# Replacing side chains in a minibinder for nucleoside diphosphate kinase regulator

The target is the bacterial nucleoside diphosphate kinase regulator, and the binder is a 75-residue miniprotein.

Target sequence: MFADHVPTLTDFDFRRLDALFDRIRRQVAPPPTLSVLERDLGRAVVVPPDQVPSTVVTMNSRAVVLDLDNQERRELTLVFPSSADIEAGRVSVLAPLGSALIGSREGSDISWRTPRGERRMRVERVVYQPEAAGRFDL

Starting binder: MDELLLYHVNTVDNALYFDDAEEYAKELSKEDPEIAVRVLEEVLPKISNKKEREKLEKVYEEAKRRYEERRRRNQ

The target's site includes a stretch bearing R23, I24, V28, P31 and L34, a largely nonpolar region around P81, I86 and L94 to L97, and a patch containing T114, P115, R116 and R119. The binder meets it with its first two helices and their connecting loop.

All structures and binding outcomes here are computed, not measured. Each variant is compared with the parent sequence, meaning the best design so far, and its replacements carry forward only if predicted binding improves.

## N14I

Binder N14, in helix 1, touches target A95 and P96 and hydrogen-bonds to the L97 backbone. Which direction does binding move with N14I?

Prediction: Downward. No reliable bound arrangement emerges. Isoleucine's side chain cannot hydrogen-bond, which may explain the loss.

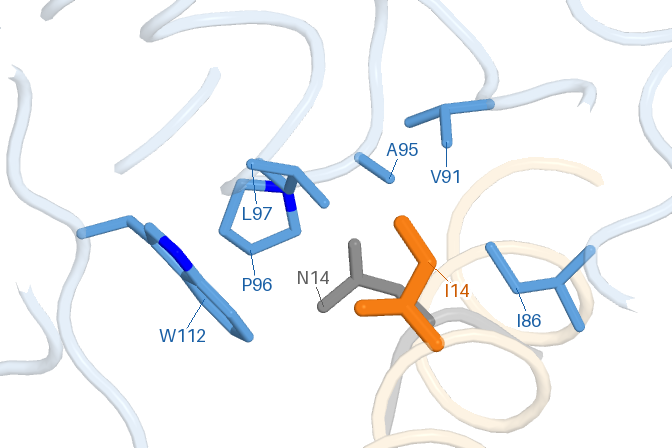
N14I near target A95, P96 and L97, with the old side chain gray, the new one orange and target residues blue. Dashes in these pictures mark polar contacts in a single prediction; some don't hold up in repeat predictions, and the text doesn't count them.

## Y7M

Binder Y7, in helix 1, rests against target P31, L34 and L94. Is the Y7M variant's binding stronger or weaker?

Prediction: Neither; about equal. Methionine reaches the same residues, suggesting that this nonpolar patch does not require a ring.

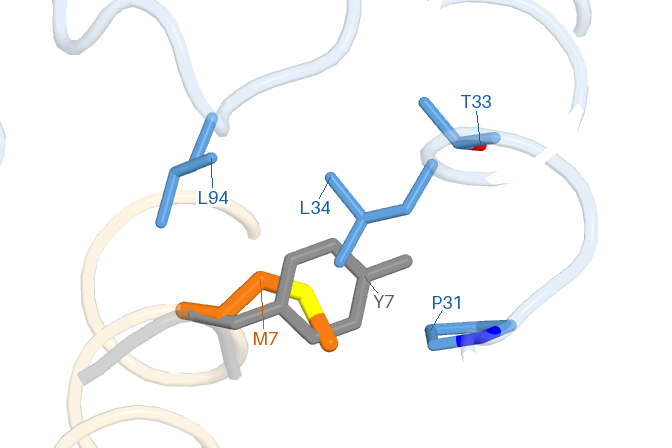
Y7M beside target P31, L34 and L94.

## L4F

Binder L4, in helix 1, contacts target V28 and P31. Claim: the L4F variant and the parent sequence bind about equally. True or false?

Prediction: True, about equally. Phenylalanine keeps the same partners, so its extra bulk seems to add little.

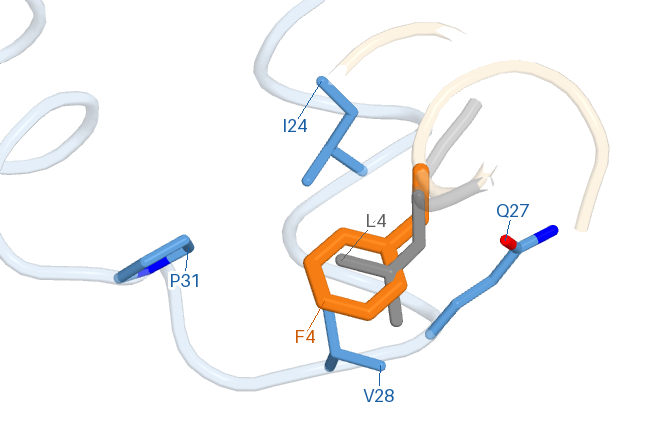
L4F beside target V28 and P31.

## L6A

Binder L6, in helix 1, lies against target P81 and S82. Which way does binding move with L6A?

Prediction: Sharply downward. The binder can no longer be placed with confidence. Alanine is probably too short to cover the surface that leucine reaches.

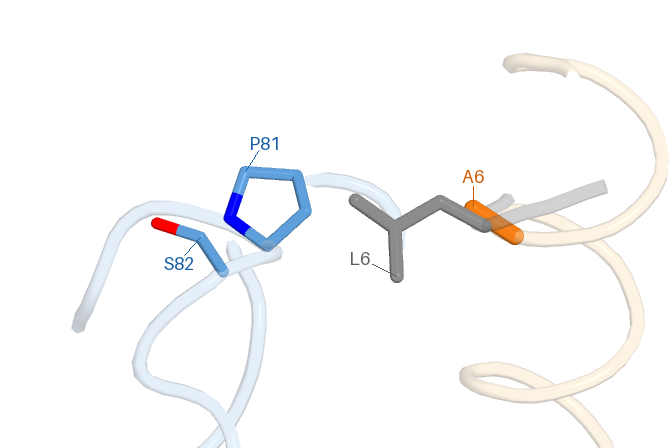
L6A beside target P81 and S82.

## D2E

Binder D2, early in helix 1, only grazes target Q27. Pick the word for the D2E variant's binding: stronger or weaker?

Prediction: Neither; about equal. Glutamate also just brushes Q27, and keeping the same charge at the interface's edge presumably changes little.

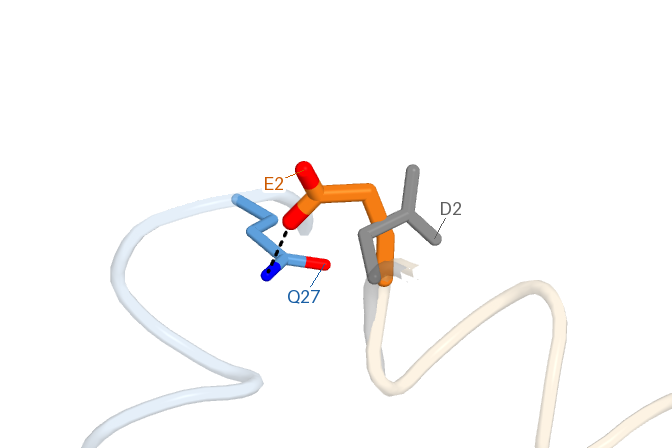
D2E near target Q27.

## L4E and Y17H

In helix 1, binder L4 touches target V28 and P31, while binder Y17 meets target R74, L76 and I86. Claim: the variant with L4E and Y17H binds about as well as the parent sequence. True or false?

Prediction: False; it binds far worse. No dependable complex emerges. Placing a charge against nonpolar residues could hurt, as could shrinking the ring, but the two effects cannot be separated.

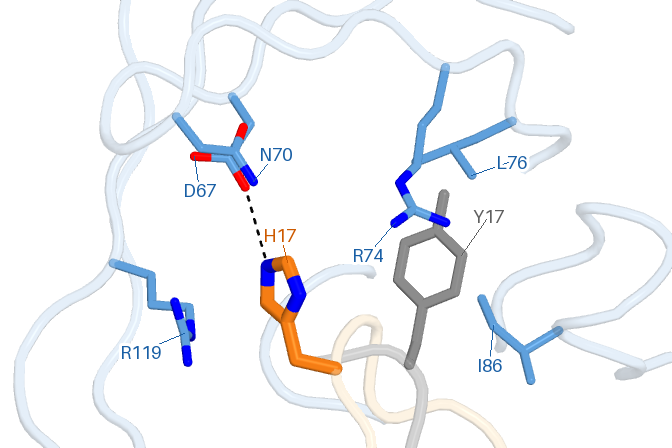
Y17H near target R74, L76 and I86.

## D20E

Binder D20, in helix 2, forms a salt bridge with target R116. Which direction does binding move with D20E?

Prediction: Upward. E20 pairs with target R119 instead and rests on T114, probably because its extra methylene extends the acid's reach. Elsewhere, binder N14 gains a hydrogen bond to the target R90 backbone. D20E joins the parent sequence.

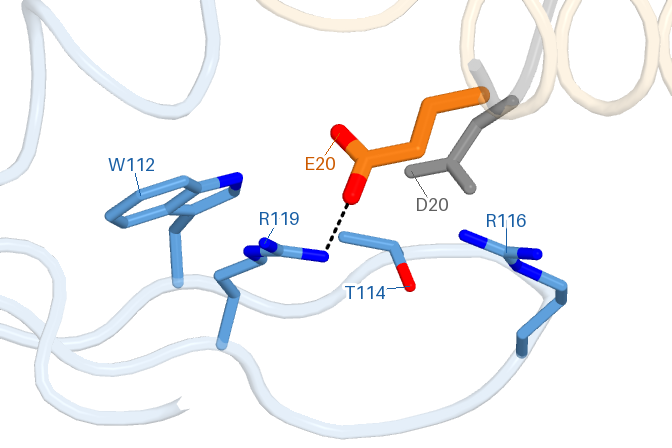
D20E near target T114, R116 and R119.

## N14E

Binder N14 now touches target I86 and V91 and hydrogen-bonds to the backbones of R90 and S92. Does N14E make binding stronger or weaker?

Prediction: Much weaker. The binder's placement becomes uncertain. In this parent sequence, a longer, charged side chain may be unable to reproduce asparagine's hydrogen bonds.

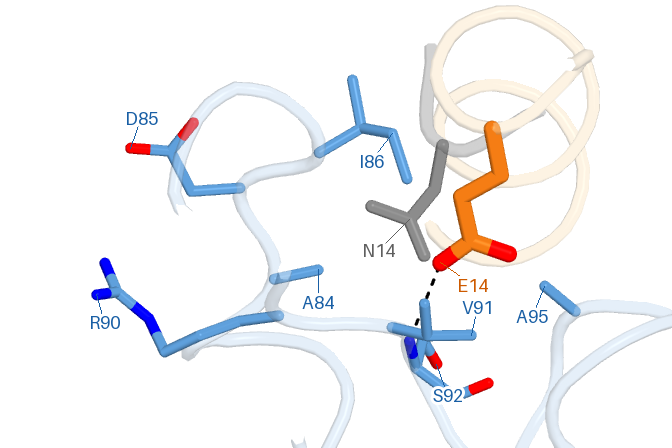
N14E near target I86, R90, V91 and S92.

## Y24W

Binder Y24, in helix 2, sits against target P96, T114 and P115 and hydrogen-bonds to the R113 backbone. Claim: Y24W leaves binding about the same. True or false?

Prediction: False; the variant binds better. Tryptophan keeps the packing partners but gives up the hydrogen bond. Its broader ring may cover the prolines well enough to outweigh that loss. Y24W carries forward alongside D20E.

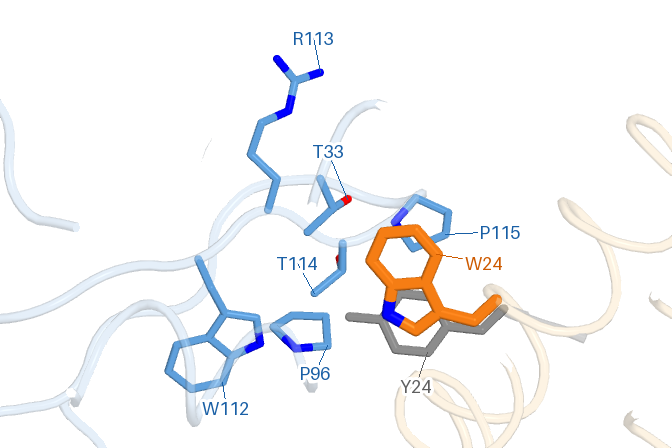
Y24W near target P96, R113, T114 and P115.

## E20R

Binder E20 now hydrogen-bonds to target W112, touches T114 and forms a salt bridge with R119. Where does E20R send binding?

Prediction: Steeply downward. No convincing bound structure is found. The likely cause is charge reversal, since aspartate and glutamate each find a target arginine here, which another arginine would repel.

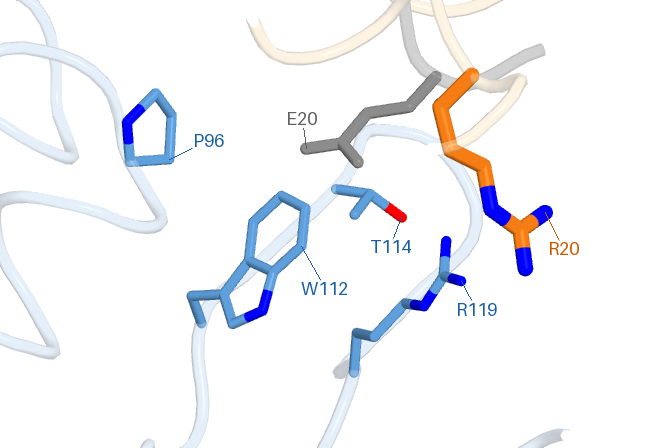
E20R near target W112, T114 and R119.

## N14W

Binder N14 nestles against target I86, V91 and A95, still hydrogen-bonded to the R90 and S92 backbones. Is the N14W variant's binding stronger or weaker?

Prediction: Much weaker. Tryptophan retains only the I86 contact, and the binder shifts, with its E3 no longer resting on target L20 and R23. The ring is probably too bulky for this space.

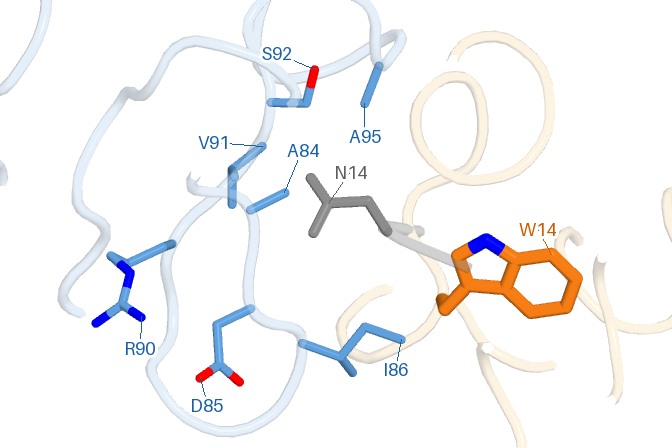
N14W near target I86, R90, V91 and S92.

## E3R

Binder E3, in helix 1, lies along target L20, R23 and I24, forming a salt bridge with R23. Claim: the E3R variant matches the parent sequence in binding. True or false?

Prediction: False; it binds far worse. Arginine still touches target R23 and I24, but now sets a positive charge beside R23. Trading attraction for repulsion probably accounts for the drop.

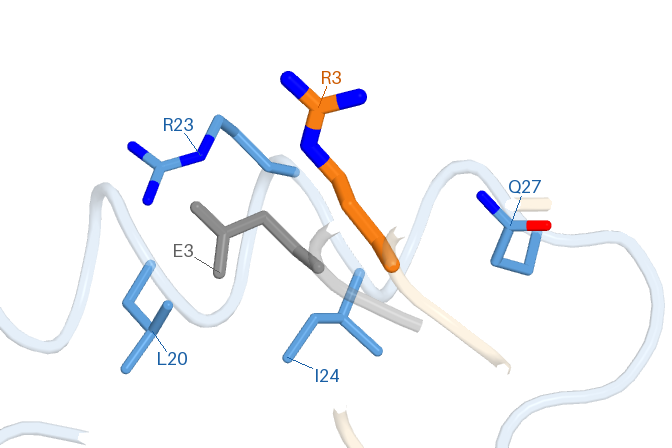
E3R beside target L20, R23 and I24.

## L6V and E27N

Binder L6 rests on target P81, while binder E27, in helix 2, only skims target P115. Which direction does binding move with L6V and E27N together?

Prediction: Far downward. Valine still meets P81 and asparagine still skims P115, so these contacts do not explain the fall. Elsewhere, binder E3 loses target L20 and binder N10 loses target P81, but neither replacement can be singled out.

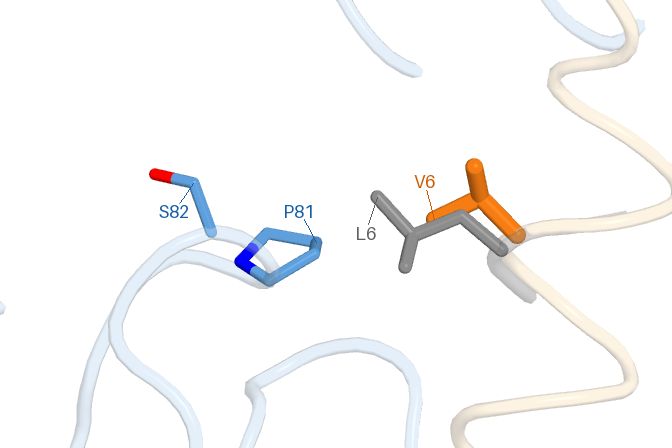
L6V beside target P81 and S82.

## Y7M and N14E

Binder Y7 contacts target P31, L34 and L94. Binder N14 touches target I86, V91 and A95 and hydrogen-bonds to the R90 and S92 backbones. With both Y7M and N14E, is binding stronger or weaker?

Prediction: Stronger. M7 keeps tyrosine's partners, while E14 lies against target A95 and L97 and hydrogen-bonds to the L97 backbone. Binder Y17 gains target I86, and binder F18 gains target R74 and L97.

Alone, in earlier parents lacking W24, Y7M is neutral and N14E very harmful. The benefit therefore seems to depend on context, perhaps on a fit that lets glutamate accept a backbone hydrogen bond. Both replacements enter the parent sequence.

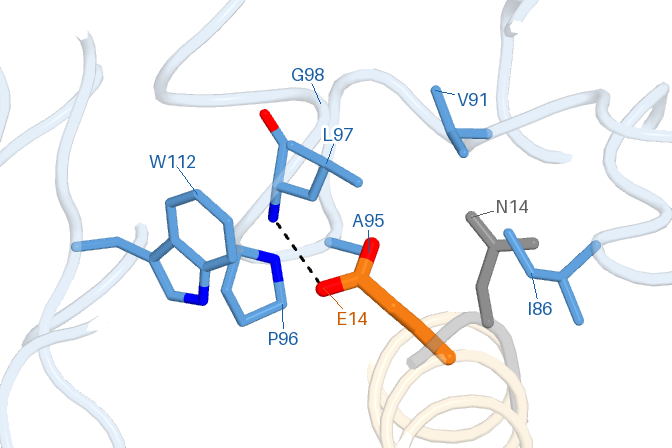
N14E near target A95, P96 and L97.

## D13S

Binder D13, in helix 1, makes only glancing contact with target I86. Claim: the D13S variant and the parent sequence bind about equally. True or false?

Prediction: False; the variant binds far worse. Serine's contact is equally faint, but neighboring binder E14 leaves target L97 for V91 and S92, and binder Y17 loses target I86. Aspartate may act indirectly, helping to position its neighbors.

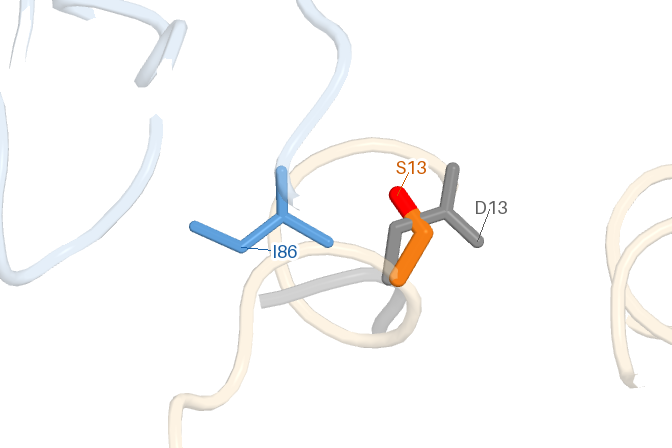
D13S near target I86.

## E27R

Binder E27 now leans on target P115. Which way does binding move with E27R?

Prediction: Nowhere; it stays flat. Arginine finds no lasting partner on the target, suggesting that this position contributes little.

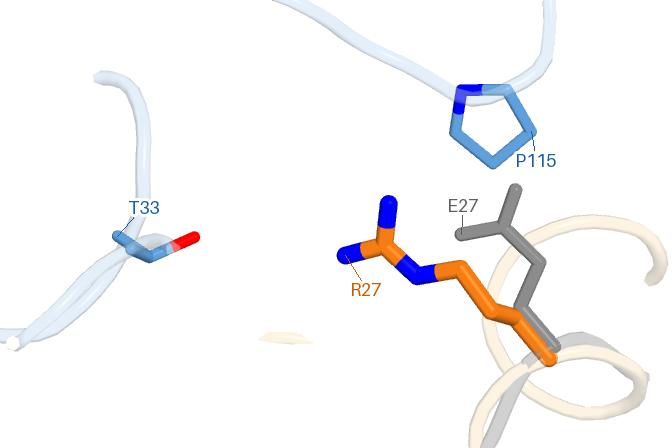
E27R near target T33 and P115.

## L6W

Binder L6 covers target P81 and S82. Pick the word for the L6W variant's binding: stronger or weaker?

Prediction: Weaker. Despite its size, tryptophan only brushes P81. Taken with L6A, this suggests that the spot suits a medium-sized side chain.

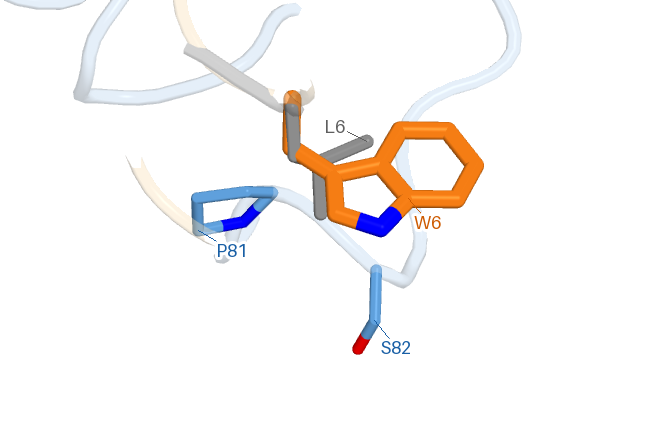
L6W beside target P81 and S82.

## What this target wants from a binder

The best design carries Y7M, N14E, D20E and Y24W. It is predicted to bind far better than the starting binder, with a confidently modelled interface.

Final binder: MDELLLMHVNTVDEALYFDEAEEWAKELSKEDPEIAVRVLEEVLPKISNKKEREKLEKVYEEAKRRYEERRRRNQ

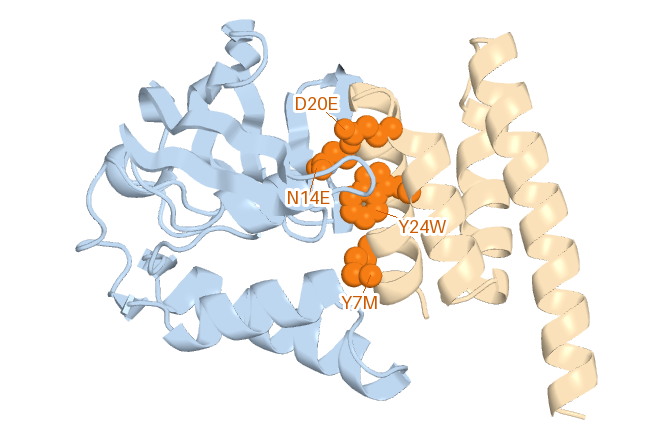
The final complex, with the target pale blue, the binder pale orange and the side chains changed by Y7M, N14E, D20E and Y24W as orange spheres.

The predictions favor acidic binder residues facing the target's arginines: E3 opposite R23, and E20 opposite R119. Binder E23 also pairs with target R116, though no variant tests it.

For packing, they favor leucine at binder position 6 against target P81 and S82, methionine or tyrosine at 7 against target P31, L34 and L94, and tryptophan at 24 over target P96 and P115. Position 4 accepts leucine or phenylalanine. Binder N10, T11, Y17 and F18 also line the interface, but their individual contributions are untested.

At binder position 14, the predictions favor a polar side chain that hydrogen-bonds to the target backbone: asparagine, or glutamate in the design that also has M7 and W24. They also favor keeping D13 despite its slight contact, whereas positions 2 and 27 each tolerate the single replacement tried.

The changes to avoid, by these predictions, are arginine at binder position 3 or 20, isoleucine or tryptophan at 14, and a much smaller or larger residue at 6. The pairs L4E with Y17H and L6V with E27N also fare badly.